Engineer: The site on our target, a response regulatory domain-containing protein from an unclassified Devosia, mixes exposed hydrophobic side chains with charges and open loop backbone. How does a helical minibinder cover the greasy parts while satisfying the polar ones?

The target sequence is MTTLAGKHILVLEDEYLLAMEVVDALEELGAVVVGPAHRIDVALGLLDGSRMDAALLDVNIGGLPSTPVAKRLQDLGIPIVYATGYGVQADVAPGSAIIDKPYTLEQMSAALFTAINGR

The starting binder is DVNLDEYVEFVEEMEEKLEGLEEAFRDRMSDENRKEVRVFKRVAIKIKKLIKLLEAGDEDEEEREELERMLISYGSFLSDLLDFLKESIANQ

Predicted complex (target, then binder):
Amino acid sequence: MTTLAGKHILVLEDEYLLAMEVVDALEELGAVVVGPAHRIDVALGLLDGSRMDAALLDVNIGGLPSTPVAKRLQDLGIPIVYATGYGVQADVAPGSAIIDKPYTLEQMSAALFTAINGR
Amino acid sequence: DVNLDEYVEFVEEMEEKLEGLEEAFRDRMSDENRKEVRVFKRVAIKIKKLIKLLEAGDEDEEEREELERMLISYGSFLSDLLDFLKESIANQ
Repeated sequence: MTTLAGKHILVLEDEYLLAMEVVDALEELGAVVVGPAHRIDVALGLLDGSRMDAALLDVNIGGLPSTPVAKRLQDLGIPIVYATGYGVQADVAPGSAIIDKPYTLEQMSAALFTAINGR
Repeated sequence: DVNLDEYVEFVEEMEEKLEGLEEAFRDRMSDENRKEVRVFKRVAIKIKKLIKLLEAGDEDEEEREELERMLISYGSFLSDLLDFLKESIANQ
């Protein structure tokens, strides 16, 4: 499936193993990964001038909500796919897609594709 | 704005520190720690590839700035992963 080819996707994920699995999967689908960012401040720095088609945000990064990154993405008009853990209810941007952890790479890629093309 | 020579030195230092950690604590690393070591080595390779691309200078200004931001992000990831491994092993 080549539906993410050339798309610039921010990945904000603090779990090192998952972050690199996501990077590998997105690159295999032809995407350009912006990041991966494992901290909120790193993600915010990447938003300055980067071309970006969508973002995959863990709801919590190191115990902190990813809300500051989400707000910047909303201001830029960039669609967000949120990843959320067991039993976590989260304030997410209205109209954002949500996927549950643990998720498959197919669930992730489909959500990103829909977010990019449903806008 | 990125100093590539500093990043070359940074990666070499990080790799030397990881080698020292592996030698000192190989028998105390969990299976999870071993996976994290493999991620570290893969990120180091990604950083080295980015440095080579930036040294070649074939990219336009916008692409160059993007690669520099990726380099900074991967550098931060690598450094924090090493610190995480040290703490993880110390808590075993």

Analyst: The binder presents its second and third helices to that surface. All structures and binding changes here are computed from modelled interfaces, not measured. Each design is compared with the template, the best binder so far.

Engineer: Binder Asp80 forms a salt bridge with target Arg39 and hydrogen bonds to His38 and, through its own backbone, Tyr16. What does p.Asp80Glu do?

Analyst: It underperforms in silico by a wide margin. Glu80 keeps the Arg39 and His38 interactions but loses the backbone bond to Tyr16. The extra methylene probably shifts a closely fitted helix.

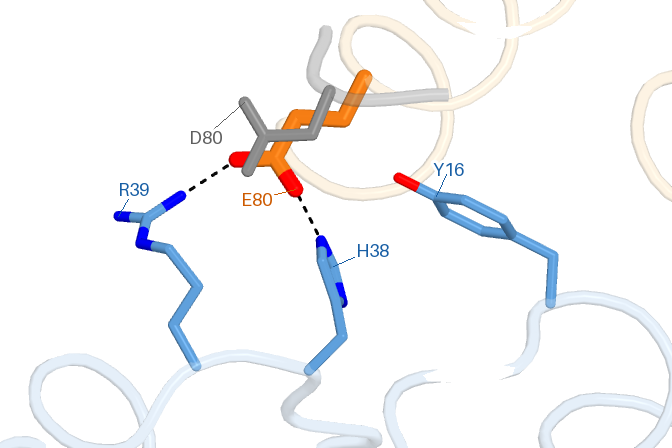
Replacement p.Asp80Glu near target Tyr16, His38 and Arg39, with the old side chain gray, the new one orange and target residues blue. Throughout, dashed lines are the polar contacts of just the one model drawn; the text goes by what most predictions agree on, which may be fewer bonds.

Engineer: Binder Ser76 also hydrogen bonds to target Arg39. What about p.Ser76Ala?

Analyst: The design matches the template in silico. Ala76 only grazes target His38 and Val42, so the hydroxyl seems dispensable, perhaps because binder Asp80 already engages Arg39.

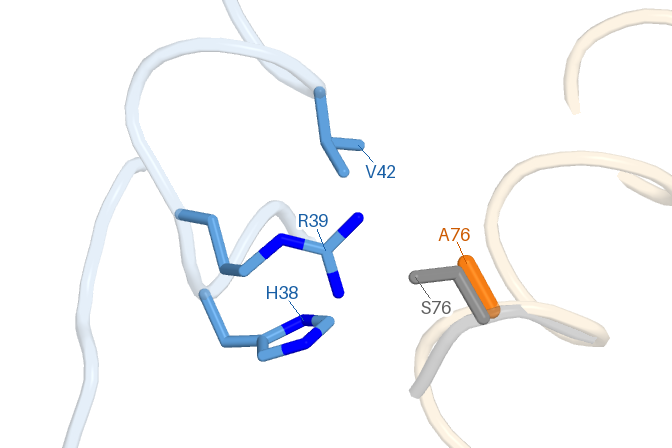
Replacement p.Ser76Ala beside target His38, Arg39 and Val42.

Engineer: Then p.Val39Ala/p.Ser76Asp changes that serine along with binder Val39, which rests against target Leu17 and Met20.

Analyst: This pair underperforms in silico. Ala39 touches target Tyr16 and Leu17 but loses Met20, and Asp76 finds no lasting partner. Thinner hydrophobic packing or an unpaired charge could be responsible.

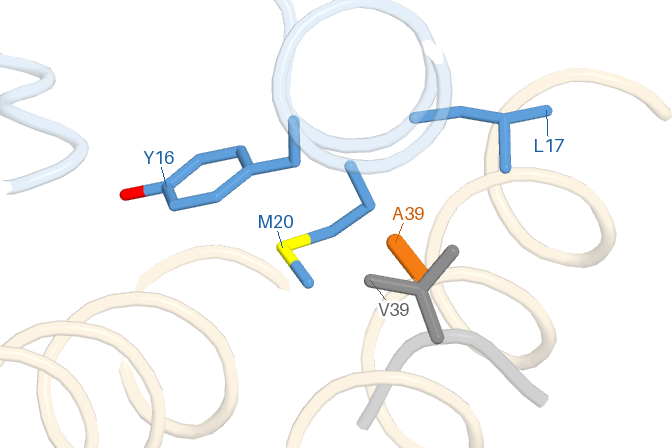
Replacement p.Val39Ala with target Tyr16, Leu17 and Met20.

Engineer: Binder Arg42 pairs with target Asp24, while binder Arg69 lies along Leu46 and hydrogen bonds to Ser50 and the Gly49 backbone. How does p.Arg42His/p.Arg69Phe fare?

Analyst: In silico, it underperforms badly. His42 hydrogen bonds to Asp24 and touches Met20, while Phe69 hardly reaches the loop. A phenyl ring cannot supply arginine's hydrogen bonds, which may matter, though the two replacements cannot be separated.

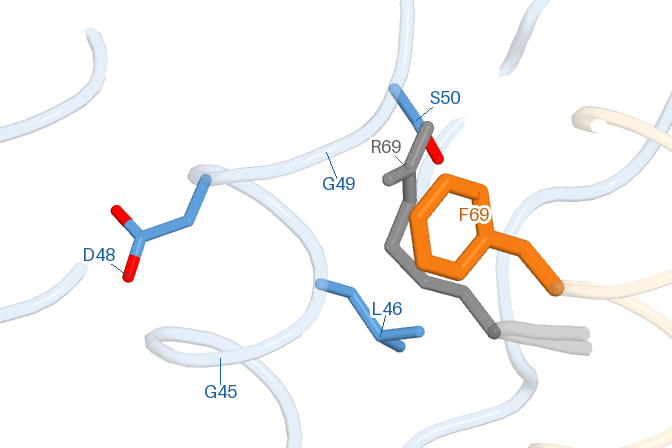
Replacement p.Arg69Phe by target Leu46, Gly49 and Ser50.

Engineer: And p.Arg69Asn alone, at that same loop contact?

Analyst: It comes out level in silico. Asn69 gives up the packing but keeps the bonds to target Gly49 and Ser50, suggesting that neither length nor charge is required.

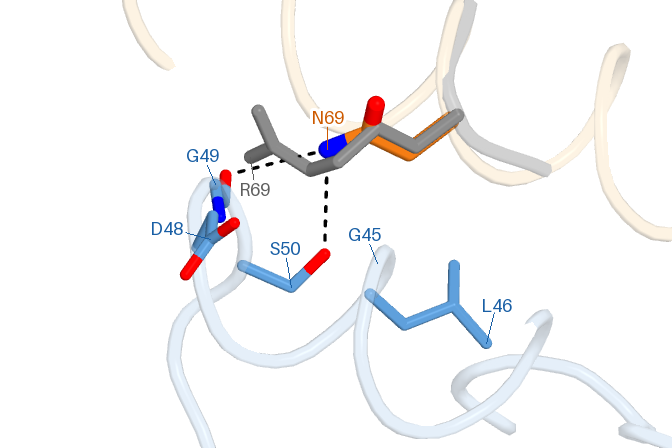
Replacement p.Arg69Asn by target Leu46, Gly49 and Ser50.

Engineer: What if the arginine on that loop changes through p.Arg69Lys?

Analyst: The in silico result is about the same as the template's. Lys69 bonds to target Ser50 and the Asp48 backbone. The loop appears to accept various hydrogen bond donors.

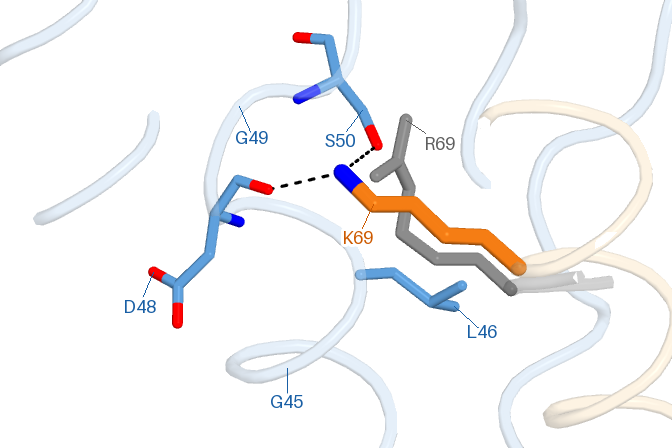
Replacement p.Arg69Lys by target Asp48, Gly49 and Ser50.

Engineer: Binder Phe77 nestles among target Tyr16, Ala19, Met20, Pro36 and His38, and binder Leu81 leans on Tyr16. What comes of p.Phe77Leu/p.Leu81Ile?

Analyst: The design heavily underperforms in silico. Ile81 still meets Tyr16, but Leu77 retains only Tyr16 and His38, and binder Asp80 loses its backbone bond. Leucine probably underfills the space the ring occupies, although isoleucine's branching could contribute.

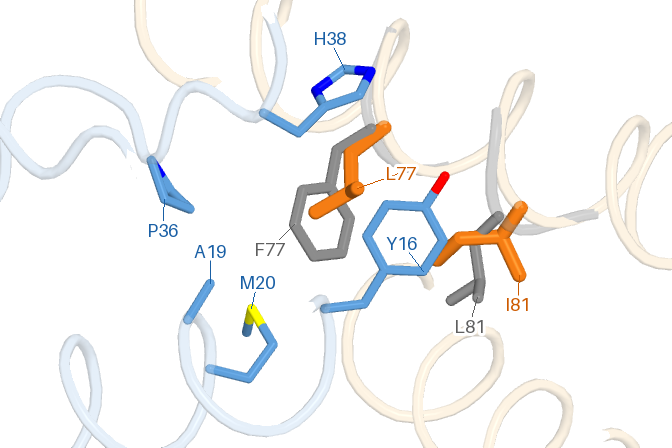
Replacements p.Phe77Leu/p.Leu81Ile with target Tyr16, Ala19, Met20, Pro36 and His38.

Engineer: Binder Ser73 hydrogen bonds to the target's Pro36 backbone and touches Leu46. Consider p.Ser73Leu/p.Asp80Tyr, which also changes the aspartate facing target His38 and Arg39.

Analyst: It falls far short, underperforming in silico with no reliably predicted binding arrangement. New contacts cannot be read, but added bulk and lost polar bonds are plausible causes.

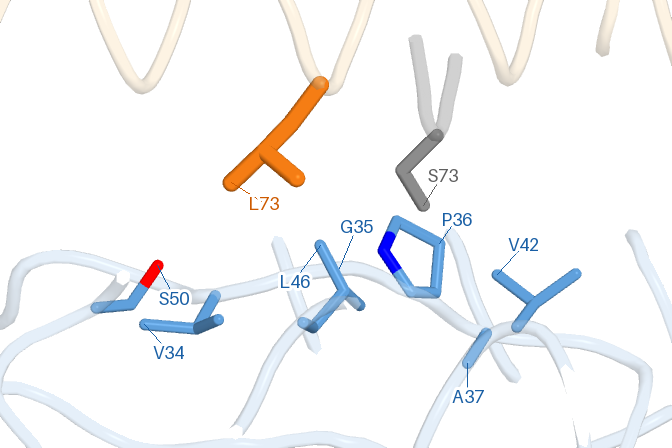
Replacement p.Ser73Leu near target Gly35, Pro36, Val42 and Leu46.

Engineer: What about p.Ser73Tyr by itself, where the serine meets target Pro36 and Leu46?

Analyst: This also underperforms severely in silico, and its placement is uncertain. Changing this serine alone is enough, probably because a large ring cannot fit where the helix approaches the target's backbone.

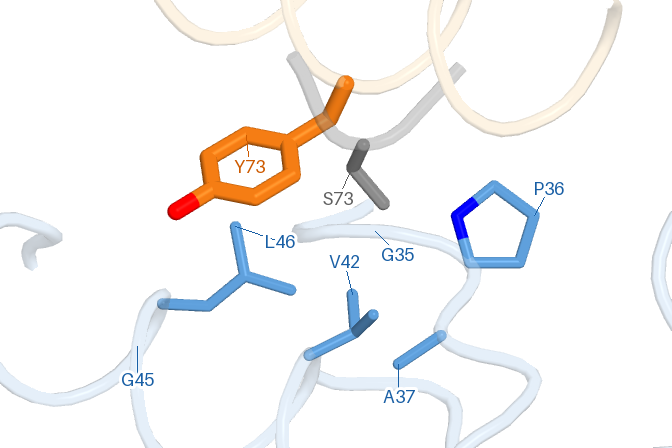
Replacement p.Ser73Tyr near target Gly35, Pro36, Val42 and Leu46.

Engineer: Binder Arg42 has its salt bridge to target Asp24. How does p.Arg42Lys compare?

Analyst: Lysine outperforms arginine in silico, and this design becomes the template. Lys42 makes the same salt bridge, so the contacts do not explain the gain.

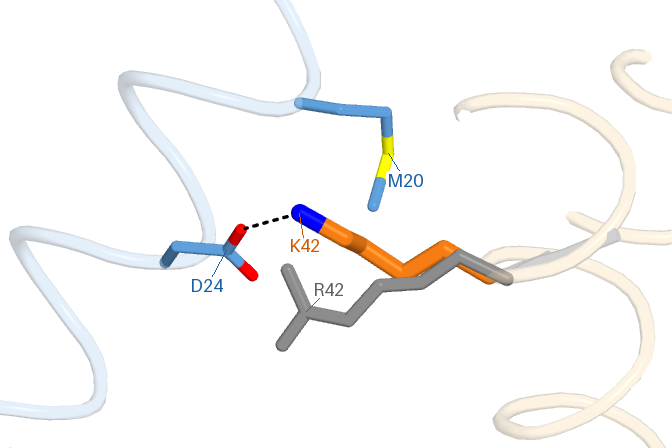
Replacement p.Arg42Lys with target Met20 and Asp24.

Engineer: Next is p.Ser73Ala/p.Leu81Gln, changing the serine bonded to target Pro36 and the leucine against target Tyr16.

Analyst: It underperforms the new template in silico, and greatly. Ala73 keeps Leu46 but loses the backbone bond. Gln81 hydrogen bonds to Tyr16 and touches His38, while binder Phe77 loses target Ala19. Either the missing hydroxyl or a polar amide in hydrophobic surroundings might be costly.

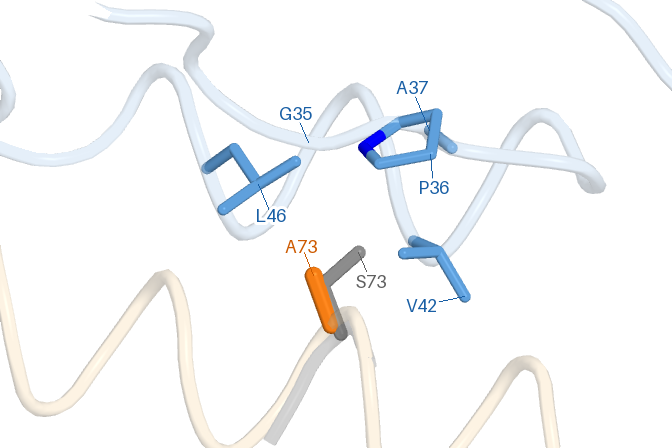
Replacement p.Ser73Ala near target Gly35, Pro36 and Leu46.

Engineer: Binder Met70 only brushes target Val33. What happens with p.Met70Asn?

Analyst: The design outperforms in silico and is carried forward. Asn70 lies against target Gly35 and hydrogen bonds to the Val33 and Gly35 backbone, although binder Glu66 loses its bond to target His8. The amide likely satisfies exposed backbone groups that methionine cannot.

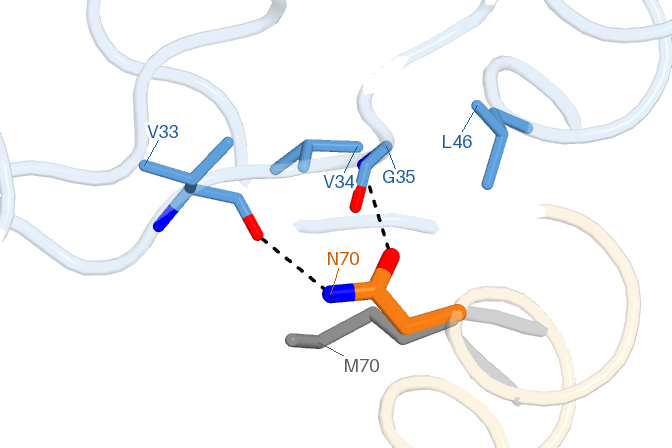
Replacement p.Met70Asn beside target Val33, Val34 and Gly35.

Engineer: Binder Leu81 still sits against target Tyr16. What does p.Leu81Ala do on its own?

Analyst: In silico, the design underperforms by a large margin. Ala81 still touches Tyr16, but binder Asn70 loses its bonds to the target backbone and binder Lys42 leaves target Met20. Leucine's bulk may help seat the whole binder.

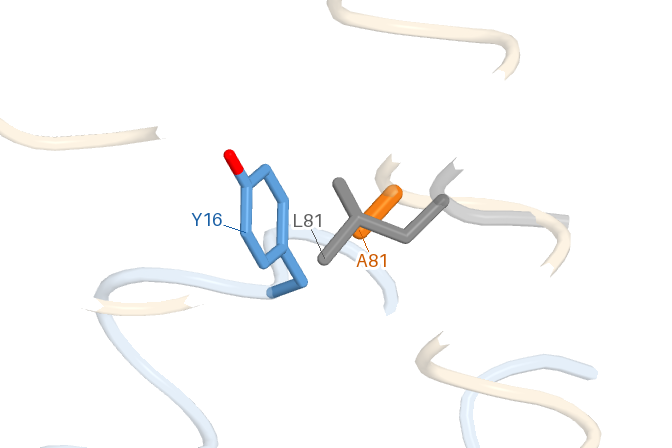
Replacement p.Leu81Ala beside target Tyr16.

Engineer: Binder Glu36 touches target Leu17, and binder Glu62 forms a salt bridge with target Arg51. How about p.Glu36Tyr/p.Glu62Gln?

Analyst: Together they outperform the template in silico, and both are kept. Tyr36 covers target Tyr16 and Leu17 and hydrogen bonds to Glu15. Gln62 stays against Arg51 without the salt bridge. A ring plausibly suits that hydrophobic patch better than a carboxylate, but neither replacement is tested alone.

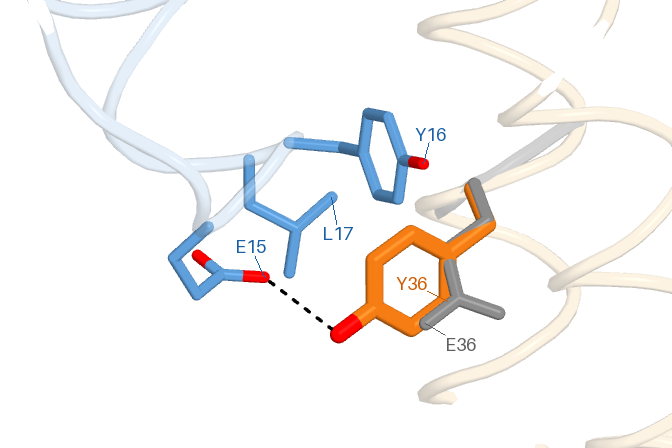
Replacement p.Glu36Tyr with target Glu15, Tyr16 and Leu17.

Engineer: Now p.Lys35Arg/p.Tyr36His changes that tyrosine and binder Lys35, which also lies against target Leu17.

Analyst: Performance in silico is essentially unchanged, so the template stays. Arg35 keeps Leu17, and His36 covers Tyr16 and Leu17 without bonding to Glu15. Ring packing may matter more than that hydrogen bond.

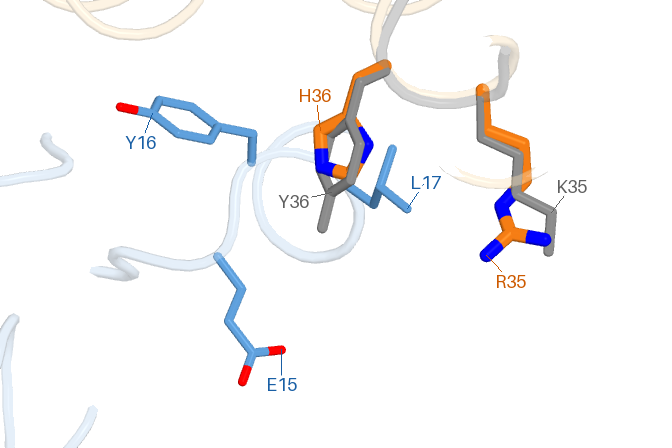
Replacements p.Lys35Arg/p.Tyr36His with target Glu15, Tyr16 and Leu17.

Engineer: Binder Glu66 now touches target Ser50 and Arg51 and hydrogen bonds to the latter's backbone. And p.Glu66Ser?

Analyst: It roughly ties in silico. Ser66 scarcely reaches Ser50, so these contacts at the rim seem to contribute little.

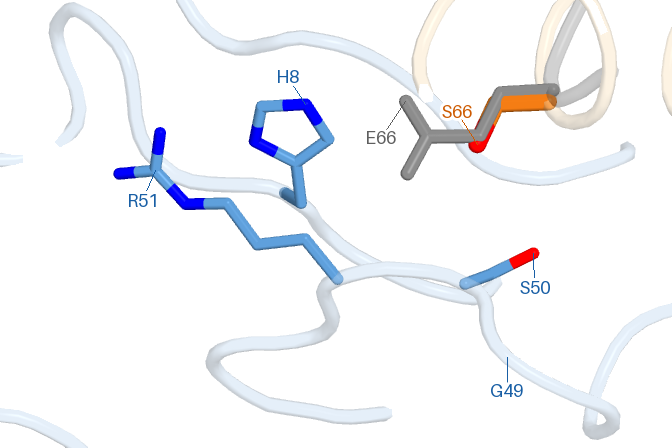
Replacement p.Glu66Ser near target His8, Ser50 and Arg51.

Engineer: Binder Lys42 rests on target Met20 and pairs with Asp24. What about p.Lys42Leu?

Analyst: Leucine holds even with lysine in silico. It keeps the Met20 packing without the salt bridge. That bridge appears optional, perhaps because binder Lys46 also reaches Asp24.

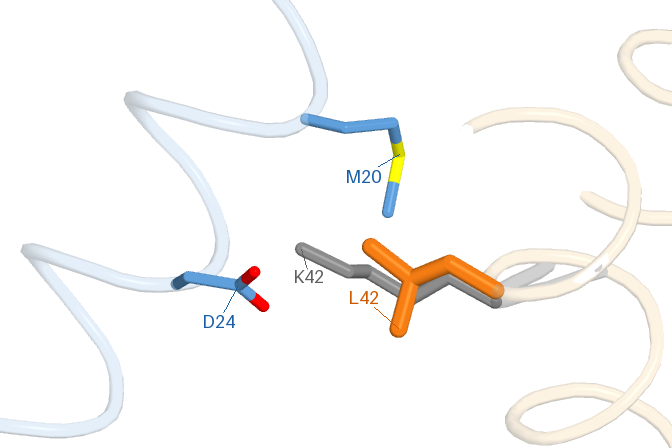
Replacement p.Lys42Leu with target Met20 and Asp24.

Engineer: Take p.Phe77His/p.Phe84Trp. Binder Phe77 fills the space between target Tyr16, Met20 and Pro36, and binder Phe84 touches Tyr16.

Analyst: This design drastically underperforms in silico, with no dependable model of the complex. Histidine may be too polar for that space, or tryptophan too large for its position.

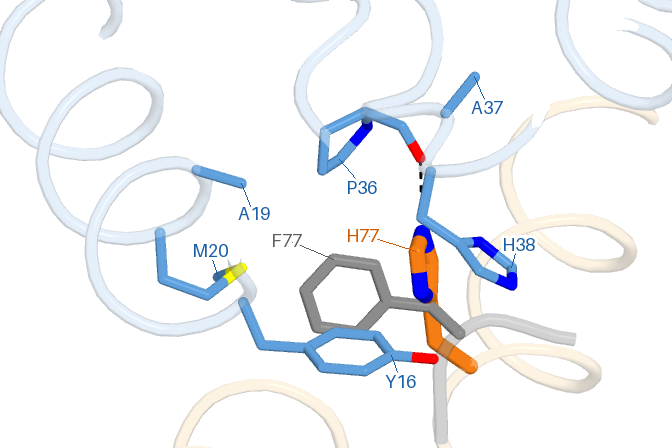
Replacement p.Phe77His among target Tyr16, Ala19, Met20, Pro36 and His38.

Engineer: Which design is best overall?

Analyst: The one carrying p.Glu36Tyr/p.Arg42Lys/p.Glu62Gln/p.Met70Asn. It far outperforms the starting binder in silico, and its interface is predicted with confidence.

Its sequence is DVNLDEYVEFVEEMEEKLEGLEEAFRDRMSDENRKYVRVFKKVAIKIKKLIKLLEAGDEDEQEREELERNLISYGSFLSDLLDFLKESIANQ

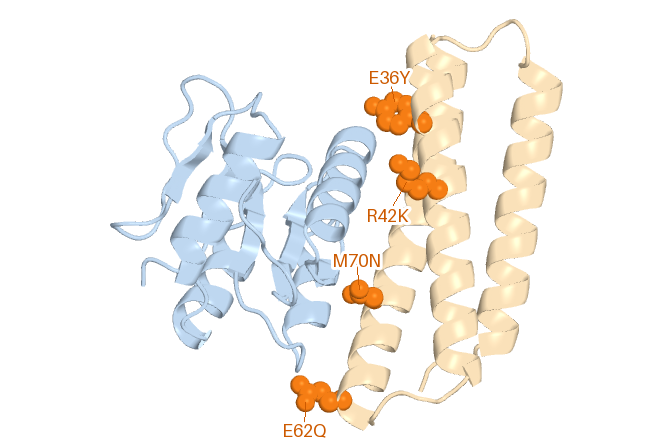
The final complex, with the target pale blue, the binder pale orange and side chains that differ from the start as orange spheres.

Engineer: What does this target want from a binder?

Analyst: The predictions favor hydrophobic cover for target Tyr16, Leu17, Met20 and Pro36. Binder Phe77 sits at its center, with a full-sized leucine at 81 and support from Val39, Val43, Tyr74 and Phe84. A ring at binder position 36 seems to extend that cover.

Alongside, they favor short polar binder residues: Asn70 and Ser73 against the target backbone from Val33 to Pro36, and Asp80 at target His38 and Arg39. Binder position 69 accepts several hydrogen bond donors, lysine or leucine serves at 42, and 66 and 76 tolerate smaller side chains.

The predictions argue against bulk at binder position 73, a longer acid at 80 and trimming Leu81. Smaller or more polar residues at 77 also look risky, though they appear only in paired replacements.